Designing a minibinder for ribosomal protein uS7

The target is uS7, a protein of the small ribosomal subunit. Its site combines a helical surface with a nearby strand region and the tail of the chain.

Target sequence: MAKKFTASASKLKEDGKYGSKLVSKFINCLMYDGKKSSAEKVFYGAMDIIASRIKDTQPLEVFETAINNVKPMLEVRSKRVGGASYQVPMQVRPKRQQSLAFRWILNAVRSKKGRPTAQLLAAEFMDAFKQEGAAMTMRENVHRMAEANKAFAHFAW

The binder has 64 residues and meets this site with two helices.

Starting sequence: GDGDRLVIEFLKDLMRIIRRDLRVLERLLEKADEEGREEIEEIMQRQRELMEEFERQIEERREQ

Here is the predicted structure of the unmutated complex.
């Protein structure tokens, strides 16, 4: 099920609690210095906080919905035409959508101080679940920038 | 909110990109014929409006 893609590649396994590859991938991105057990403690602690505060939705669903809400569909990318660089709106591929969503959530958590990381992570997941918070703001403004550059792509030959 | 500083820095990064784009457009405007000039000016105006929107968001977050 959560098998590696080739015989010679590392296998990504489902996490031990929710049976989710998405959870495993997020924990890997949360990890510092190869300390997976510390990252697991933070993540599962955050999920326990979510369970205590949102009773009508399973914590895994909150997490999956939060990630899905943060994923951007459009972004601008630099394209070189005739010796000049232009910001051209482009669709974001699914793998990059996920990478950006993880990055924005983790950056938001890591930028804050004064509380345990599990509490900060839970708050960010719950905000994103409600389509609020720093990560959602980043998505919204990346989209706003892409929309503003649509006509620019028309003339970026 | 607690993430305001991060969002402000993110918006400033986007604004730096817009400023570079405006400089490119200014050079294109100098070389444009009459027809191209109107189109380039419209694009530049949209970029300025985006800059103003990001400035408003930054100001709102600093007031909190």
């Amino acid at each position: 099920m959560a098998k590696k893609f080739t015989a010679s590649a590392s296998k990504l396994k489902e996490d031990g609690k929710y049976g989710s590859k998405l959870v495993s991938k997020f924990i890997n991105c949360l990890m510092y210095d190869g300390k997976k057990s510390s990252a697991e403690k933070v993540f599962y602690g955050a999920m326990d906080i979510i369970a205590s505060r949102i009773k009508d939705t399973q914590p895994l669903e909150v997490f999956e919905t939060a990630i899905n809400n943060v994923k951007p569909m459009l972004e601008v990318r630099s394209k070189r035409v005739g010796g000049a660089s232009y910001q051209v709106p482009m669709q974001v591929r699914p793998k990059r959508q996920q990478s950006l969503a993880f990055r924005w959530i983790l950056n938001a958590v890591r930028s804050k101080k004064g509380r345990p990381t599990a509490q900060l992570l839970a708050a960010e997941f719950m905000d994103a679940f409600k389509q609020e918070g720093a990560a959602m703001t980043m998505r919204e403004n990346v989209h706003r920038m892409a929309e503003a550059n649509k006509a620019f792509a028309h003339f970026a030959w | 909110g607690d993430g305001d500083r991060l969002v402000i820095e993110f918006l400033k990064d986007l604004m730096r990109i817009i400023r570079r784009d405006l400089r490119v457009l200014e050079r294109l405007l100098e070389k444009a014929d009459e027809e191209g000039r109107e189109e380039i000016e419209e694009i530049m105006q949209r970029q300025r409006e985006l800059m103003e929107e990001f400035e408003r968001q930054i100001e709102e977050r600093r007031e909190q």

All structures and outcomes here come from computational prediction, and none has been measured. Each design makes one change to the baseline, the best design so far.

Should L to W at position 28 be avoided? Here, yes: predicted binding drops sharply. L28, on the binder's first helix, rests against the target's Y86. With tryptophan, the binder cannot be placed reliably, perhaps because this interface does not accommodate the larger ring. The baseline stands.

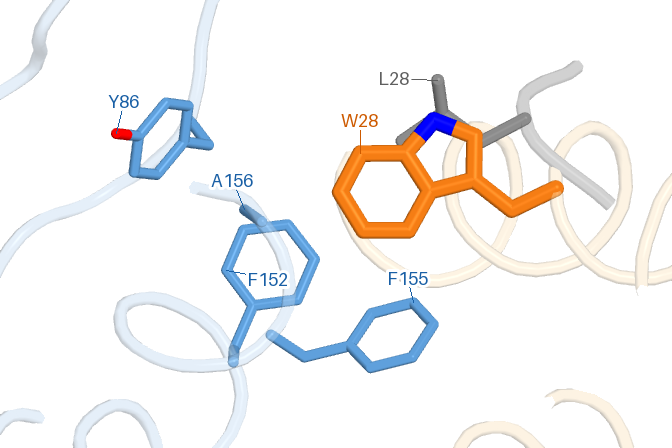
L to W at position 28, with the old side chain gray, the new one orange, and target residues Y86, F152, F155 and A156 blue. In every panel, a dashed line is a polar contact in that particular model; the text counts only contacts that most of the models share.

Is G to K at position 36 an upgrade or a downgrade? A predicted upgrade. G36, on the binder's second helix, has no steady contact, whereas lysine is long enough to hydrogen bond to the backbone of the target's A156. This link to the tail may explain the gain, and K36 joins the baseline.

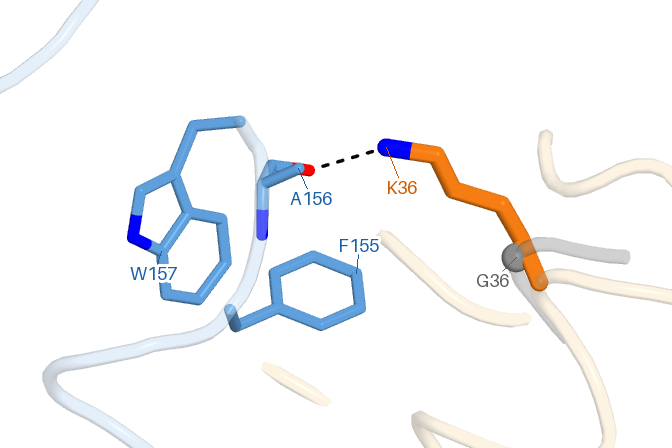
G to K at position 36, beside target residues F155, A156 and W157.

After K to R at position 36, how well does the design bind? Probably about as well as before, by prediction. Arginine keeps the backbone bond to the target's A156 and also leans on F155. Either long, positive side chain seems to serve, and the baseline keeps lysine.

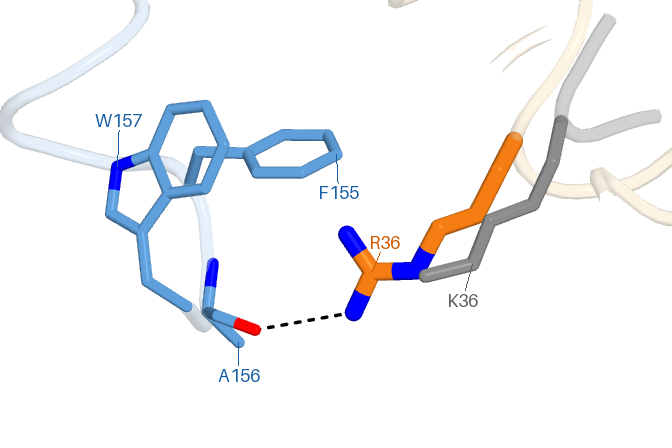
K to R at position 36, with the target's F155, A156 and W157.

Should I to Q at position 43 be avoided? No, it boosts predicted binding. On the second helix, isoleucine lies against the target's A151, F152 and F155. Glutamine retains F152 and hydrogen bonds to the backbone of A148, suggesting that this spot rewards a polar tip. The baseline now carries K36 and Q43.

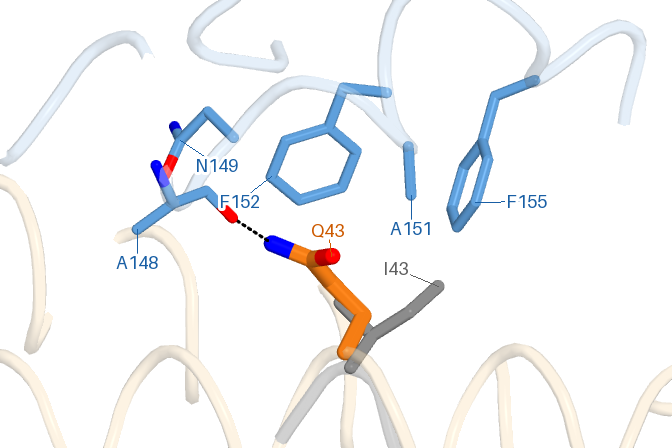
I to Q at position 43, near target residues A148, A151, F152 and F155.

Is L to E at position 28 a step up or down? A large step down in computed binding. Leucine packs against the target's Y86, while the glutamate design finds no dependable placement. A charged carboxylate is probably a poor partner for this aromatic surface.

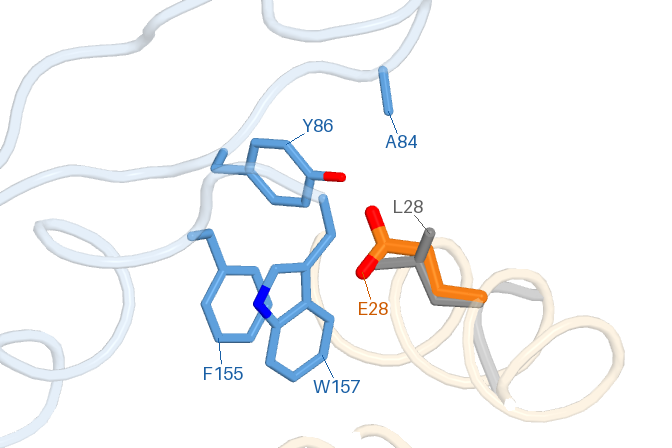
L to E at position 28, laid onto the baseline's pose near the target's A84, Y86, F155 and W157.

After F to W at position 54, how well does the binder hold? Far less well, the prediction says. F54, on the binder's second helix, lies against the target's N141. With tryptophan the binding arrangement becomes uncertain, possibly because the double ring does not fit.

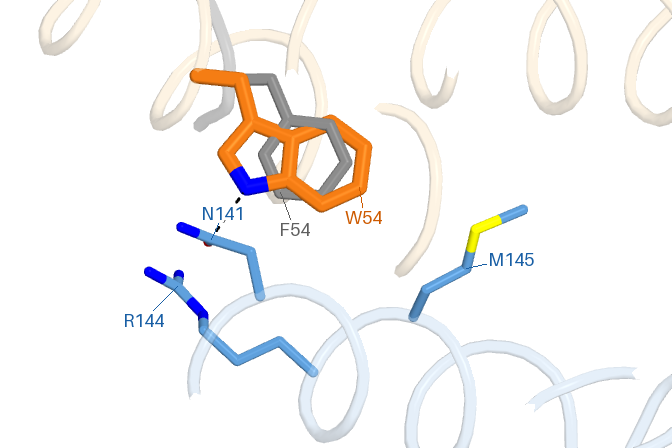
F to W at position 54, with target residues N141, R144 and M145.

Should L to I at position 50 be avoided? Yes, modelled binding falls steeply. From the second helix, leucine touches the target's R144, M145 and A148, but isoleucine keeps only A148. The two are equal in size, so branching closer to the backbone likely spoils the fit.

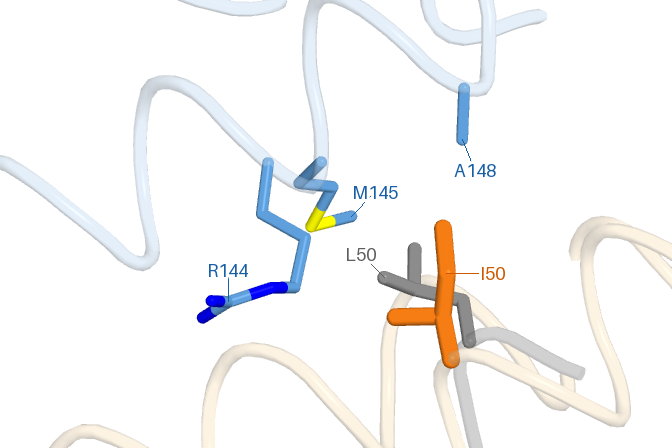
L to I at position 50, beside the target's R144, M145 and A148.

Is F to R at position 10 an upgrade or a downgrade? A severe predicted downgrade. F10, on the binder's first helix, covers the target's M138 and V142. Arginine leaves no convincing complex, plausibly because it brings a charge to a hydrophobic patch.

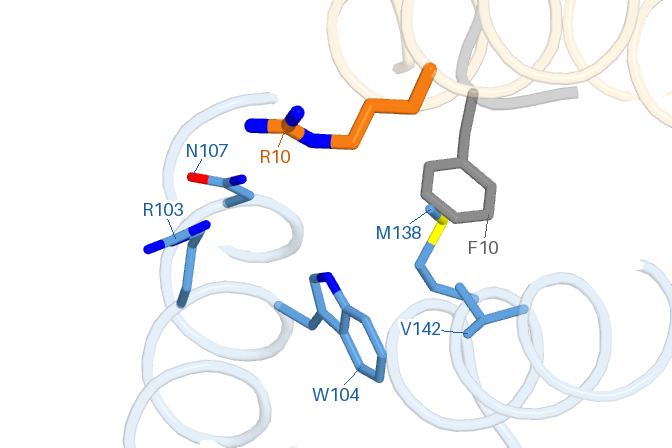
F to R at position 10, near target residues W104, M138 and V142.

After Q to T at position 43, how well does the design bind? Less well is the expectation. Threonine touches the target's A151 but gives up glutamine's bond to A148 and its packing on F152, probably for lack of reach. The binder's Q47 takes over the backbone bond to A148, but other contacts shift too, and its L28 loses the target's Y86.

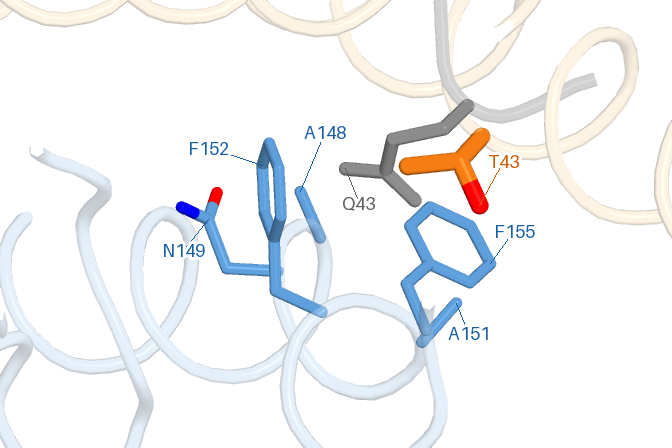
Q to T at position 43, with the target's A148, A151 and F152.

Is Q to L at position 57 a change to avoid? Yes, computed binding is much weaker. Glutamine, late in the second helix, hydrogen bonds to the target's N141. Leucine cannot form that bond and only grazes N141 and R144, so it seems to offer little in exchange.

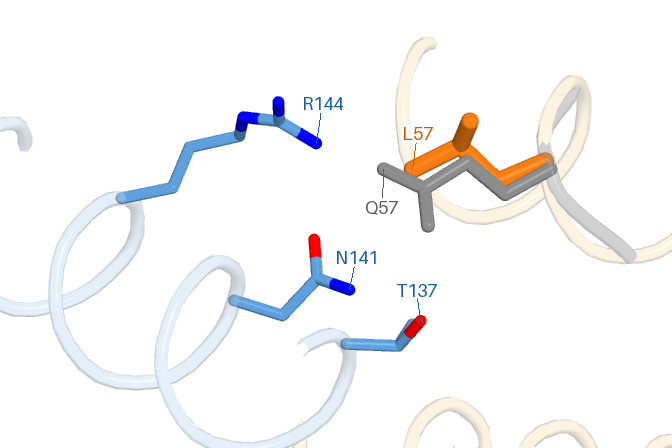
Q to L at position 57, beside target residues T137, N141 and R144.

Does Q to V at position 47 move binding up or down? Down, as modelled. The binder's Q47, midway along the second helix, hydrogen bonds to the target's N149. Short, nonpolar valine makes no lasting contact, and new packing between the binder's I18 and the target's M145 apparently cannot compensate.

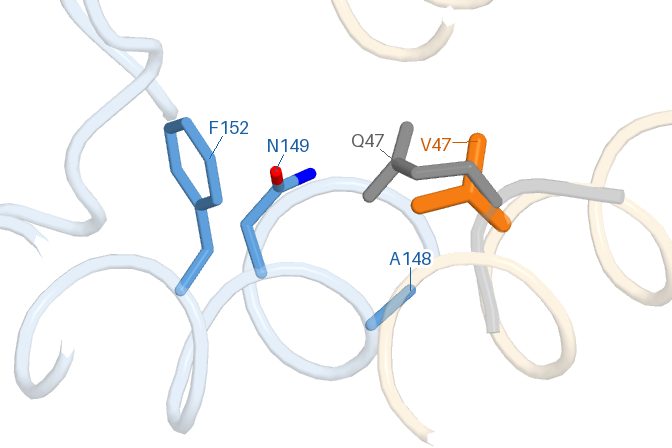
Q to V at position 47, near the target's A148, N149 and F152.

After F to G at position 54, how does the binder fare? Predicted binding is far poorer. Glycine removes the ring that rests on the target's N141, and no reliable placement emerges. Lost packing and a more flexible helix could both contribute.

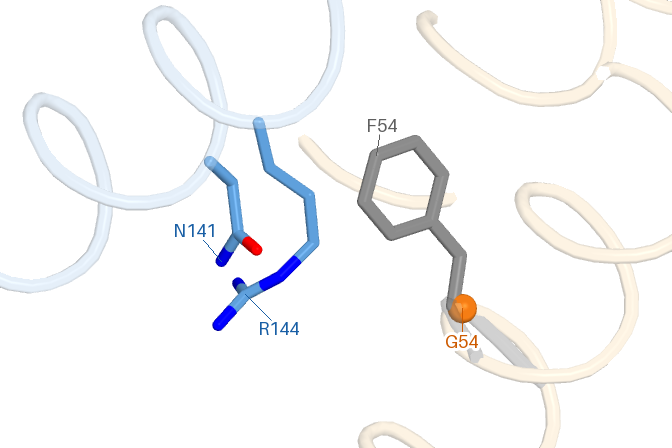
F to G at position 54, laid onto the baseline's pose beside target residues N141 and R144.

Should L to F at position 6 be avoided? Yes, expected binding drops. Early in the first helix, leucine nestles among the target's N107, A108, S111 and M138. Phenylalanine keeps all but S111, so its flat ring may match this surface less closely.

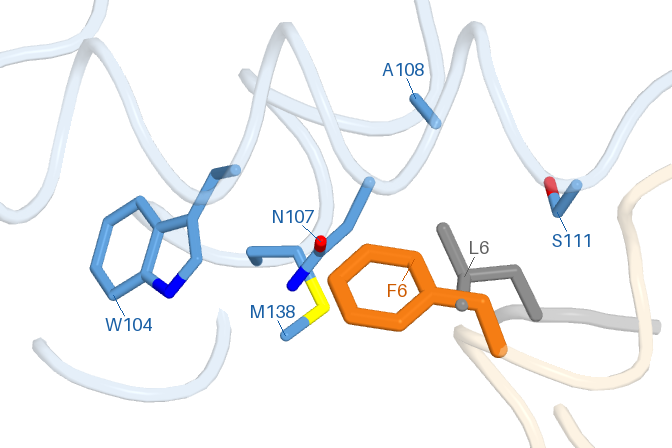
L to F at position 6, with the target's N107, A108, S111 and M138.

Is K to Y at position 36 an upgrade or a downgrade? A large computed downgrade. In the current baseline, lysine lies along the target's W157. With tyrosine the binder's position is unresolved, which hints that the tail prefers a flexible, positive partner here to a rigid ring.

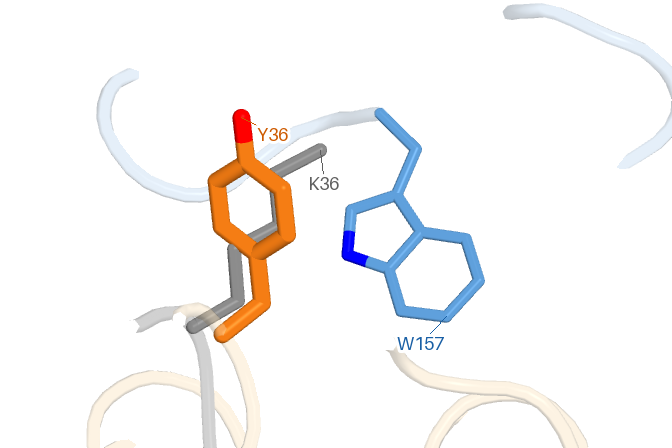
K to Y at position 36, beside the target's W157.

After F to Y at position 54, how well does the design bind? Far less well, according to the prediction. Tyrosine merely adds a hydroxyl to the ring that meets the target's N141, yet no trustworthy complex results. With tryptophan and glycine also faring badly, this position appears to need phenylalanine's particular shape, though that contact alone does not explain why.

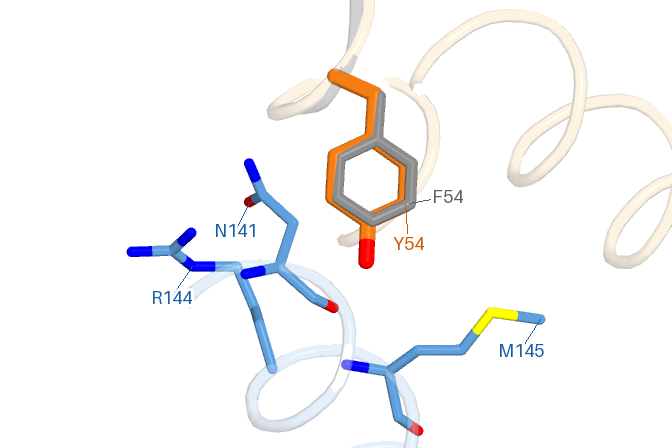
F to Y at position 54, laid onto the baseline's pose near target residues N141, R144 and M145.

On the current baseline, should L to W at position 28 be avoided? No, it greatly boosts predicted binding. Where leucine touches only the target's Y86, tryptophan packs against V81, A84, Y86, F152 and W157 and hydrogen bonds to the backbone of G82, bridging the strand region and the tail. The binder's D21 also gains a bond to the backbone of the target's Q87, although the binder's Q47 loses its bond to N149.

The same change did badly in the starting design, which lacked K36 and Q43. These may help arrange the target's tail around the ring, but no design separates their roles in this. W28 joins the baseline.

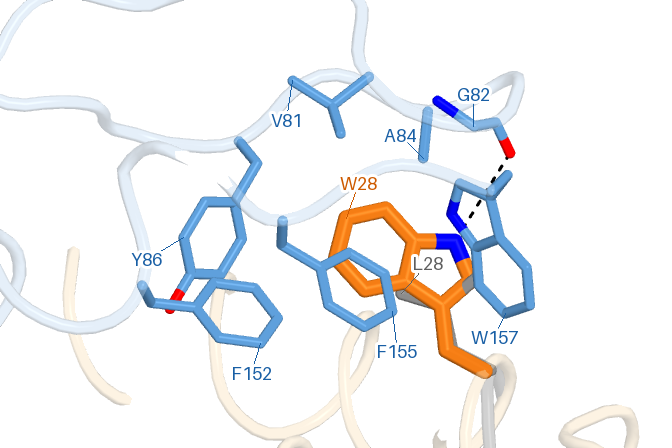
L to W at position 28, among the target's V81, G82, A84, Y86, F152 and W157.

Is I to Q at position 17 an upgrade or a downgrade? A modelled downgrade. Both side chains reach from the first helix to the target's Q87 and M145, so the local contacts do not explain it. Polar glutamine may suit methionine less well, and among several shifts elsewhere, the binder's W28 loses the target's V81.

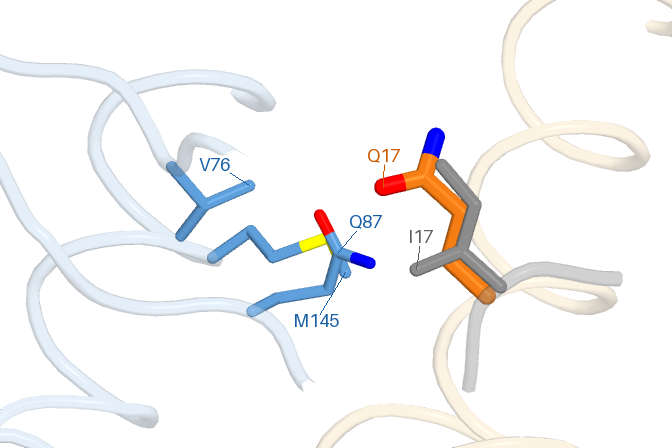
I to Q at position 17, with target residues V76, Q87 and M145.

The best design overall carries L to W at position 28, G to K at position 36 and I to Q at position 43. It is predicted to bind far better than the start, and its interface is modelled with confidence.

Final sequence: GDGDRLVIEFLKDLMRIIRRDLRVLERWLEKADEEKREEIEEQMQRQRELMEEFERQIEERREQ

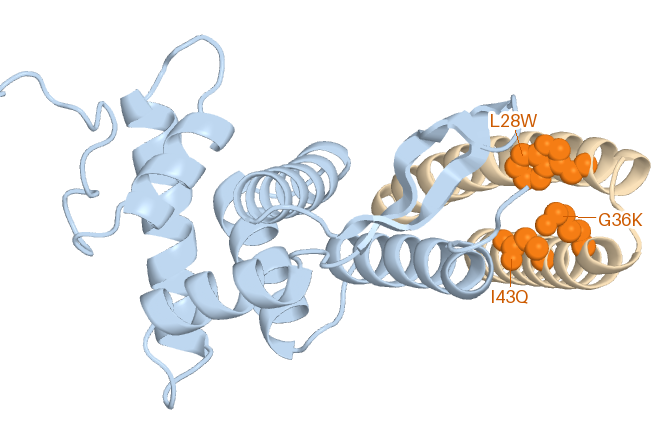
The whole final complex, with the target pale blue, the binder pale orange, and the changed side chains W28, K36 and Q43 as orange spheres.

What does this target want from a binder? Along its helical surface, the predictions favor closely fitted hydrophobic side chains: leucine at binder positions 6 and 50, phenylalanine at 10 and 54, and isoleucine at 17. They also favor polar groups with reach. Glutamine at 57 bonds to the target's N141, and glutamine at 43 ends up bonding to its Y86, N149 and A148 backbone. Glutamine is preferred to valine at 47, at least before W28 arrives, and lysine or arginine at 36 engages the tail. With K36 and Q43 in the binder, tryptophan at 28 is strongly favored, linking that tail to the strand region.

The predictions argue against charge on the nonpolar contacts at binder positions 10 and 28, against shorter or nonpolar replacements for the bonding glutamines, and against rings at 6 and 36. Even conservative changes at 50 and 54 are costly, so shape appears to matter there as much as chemical class.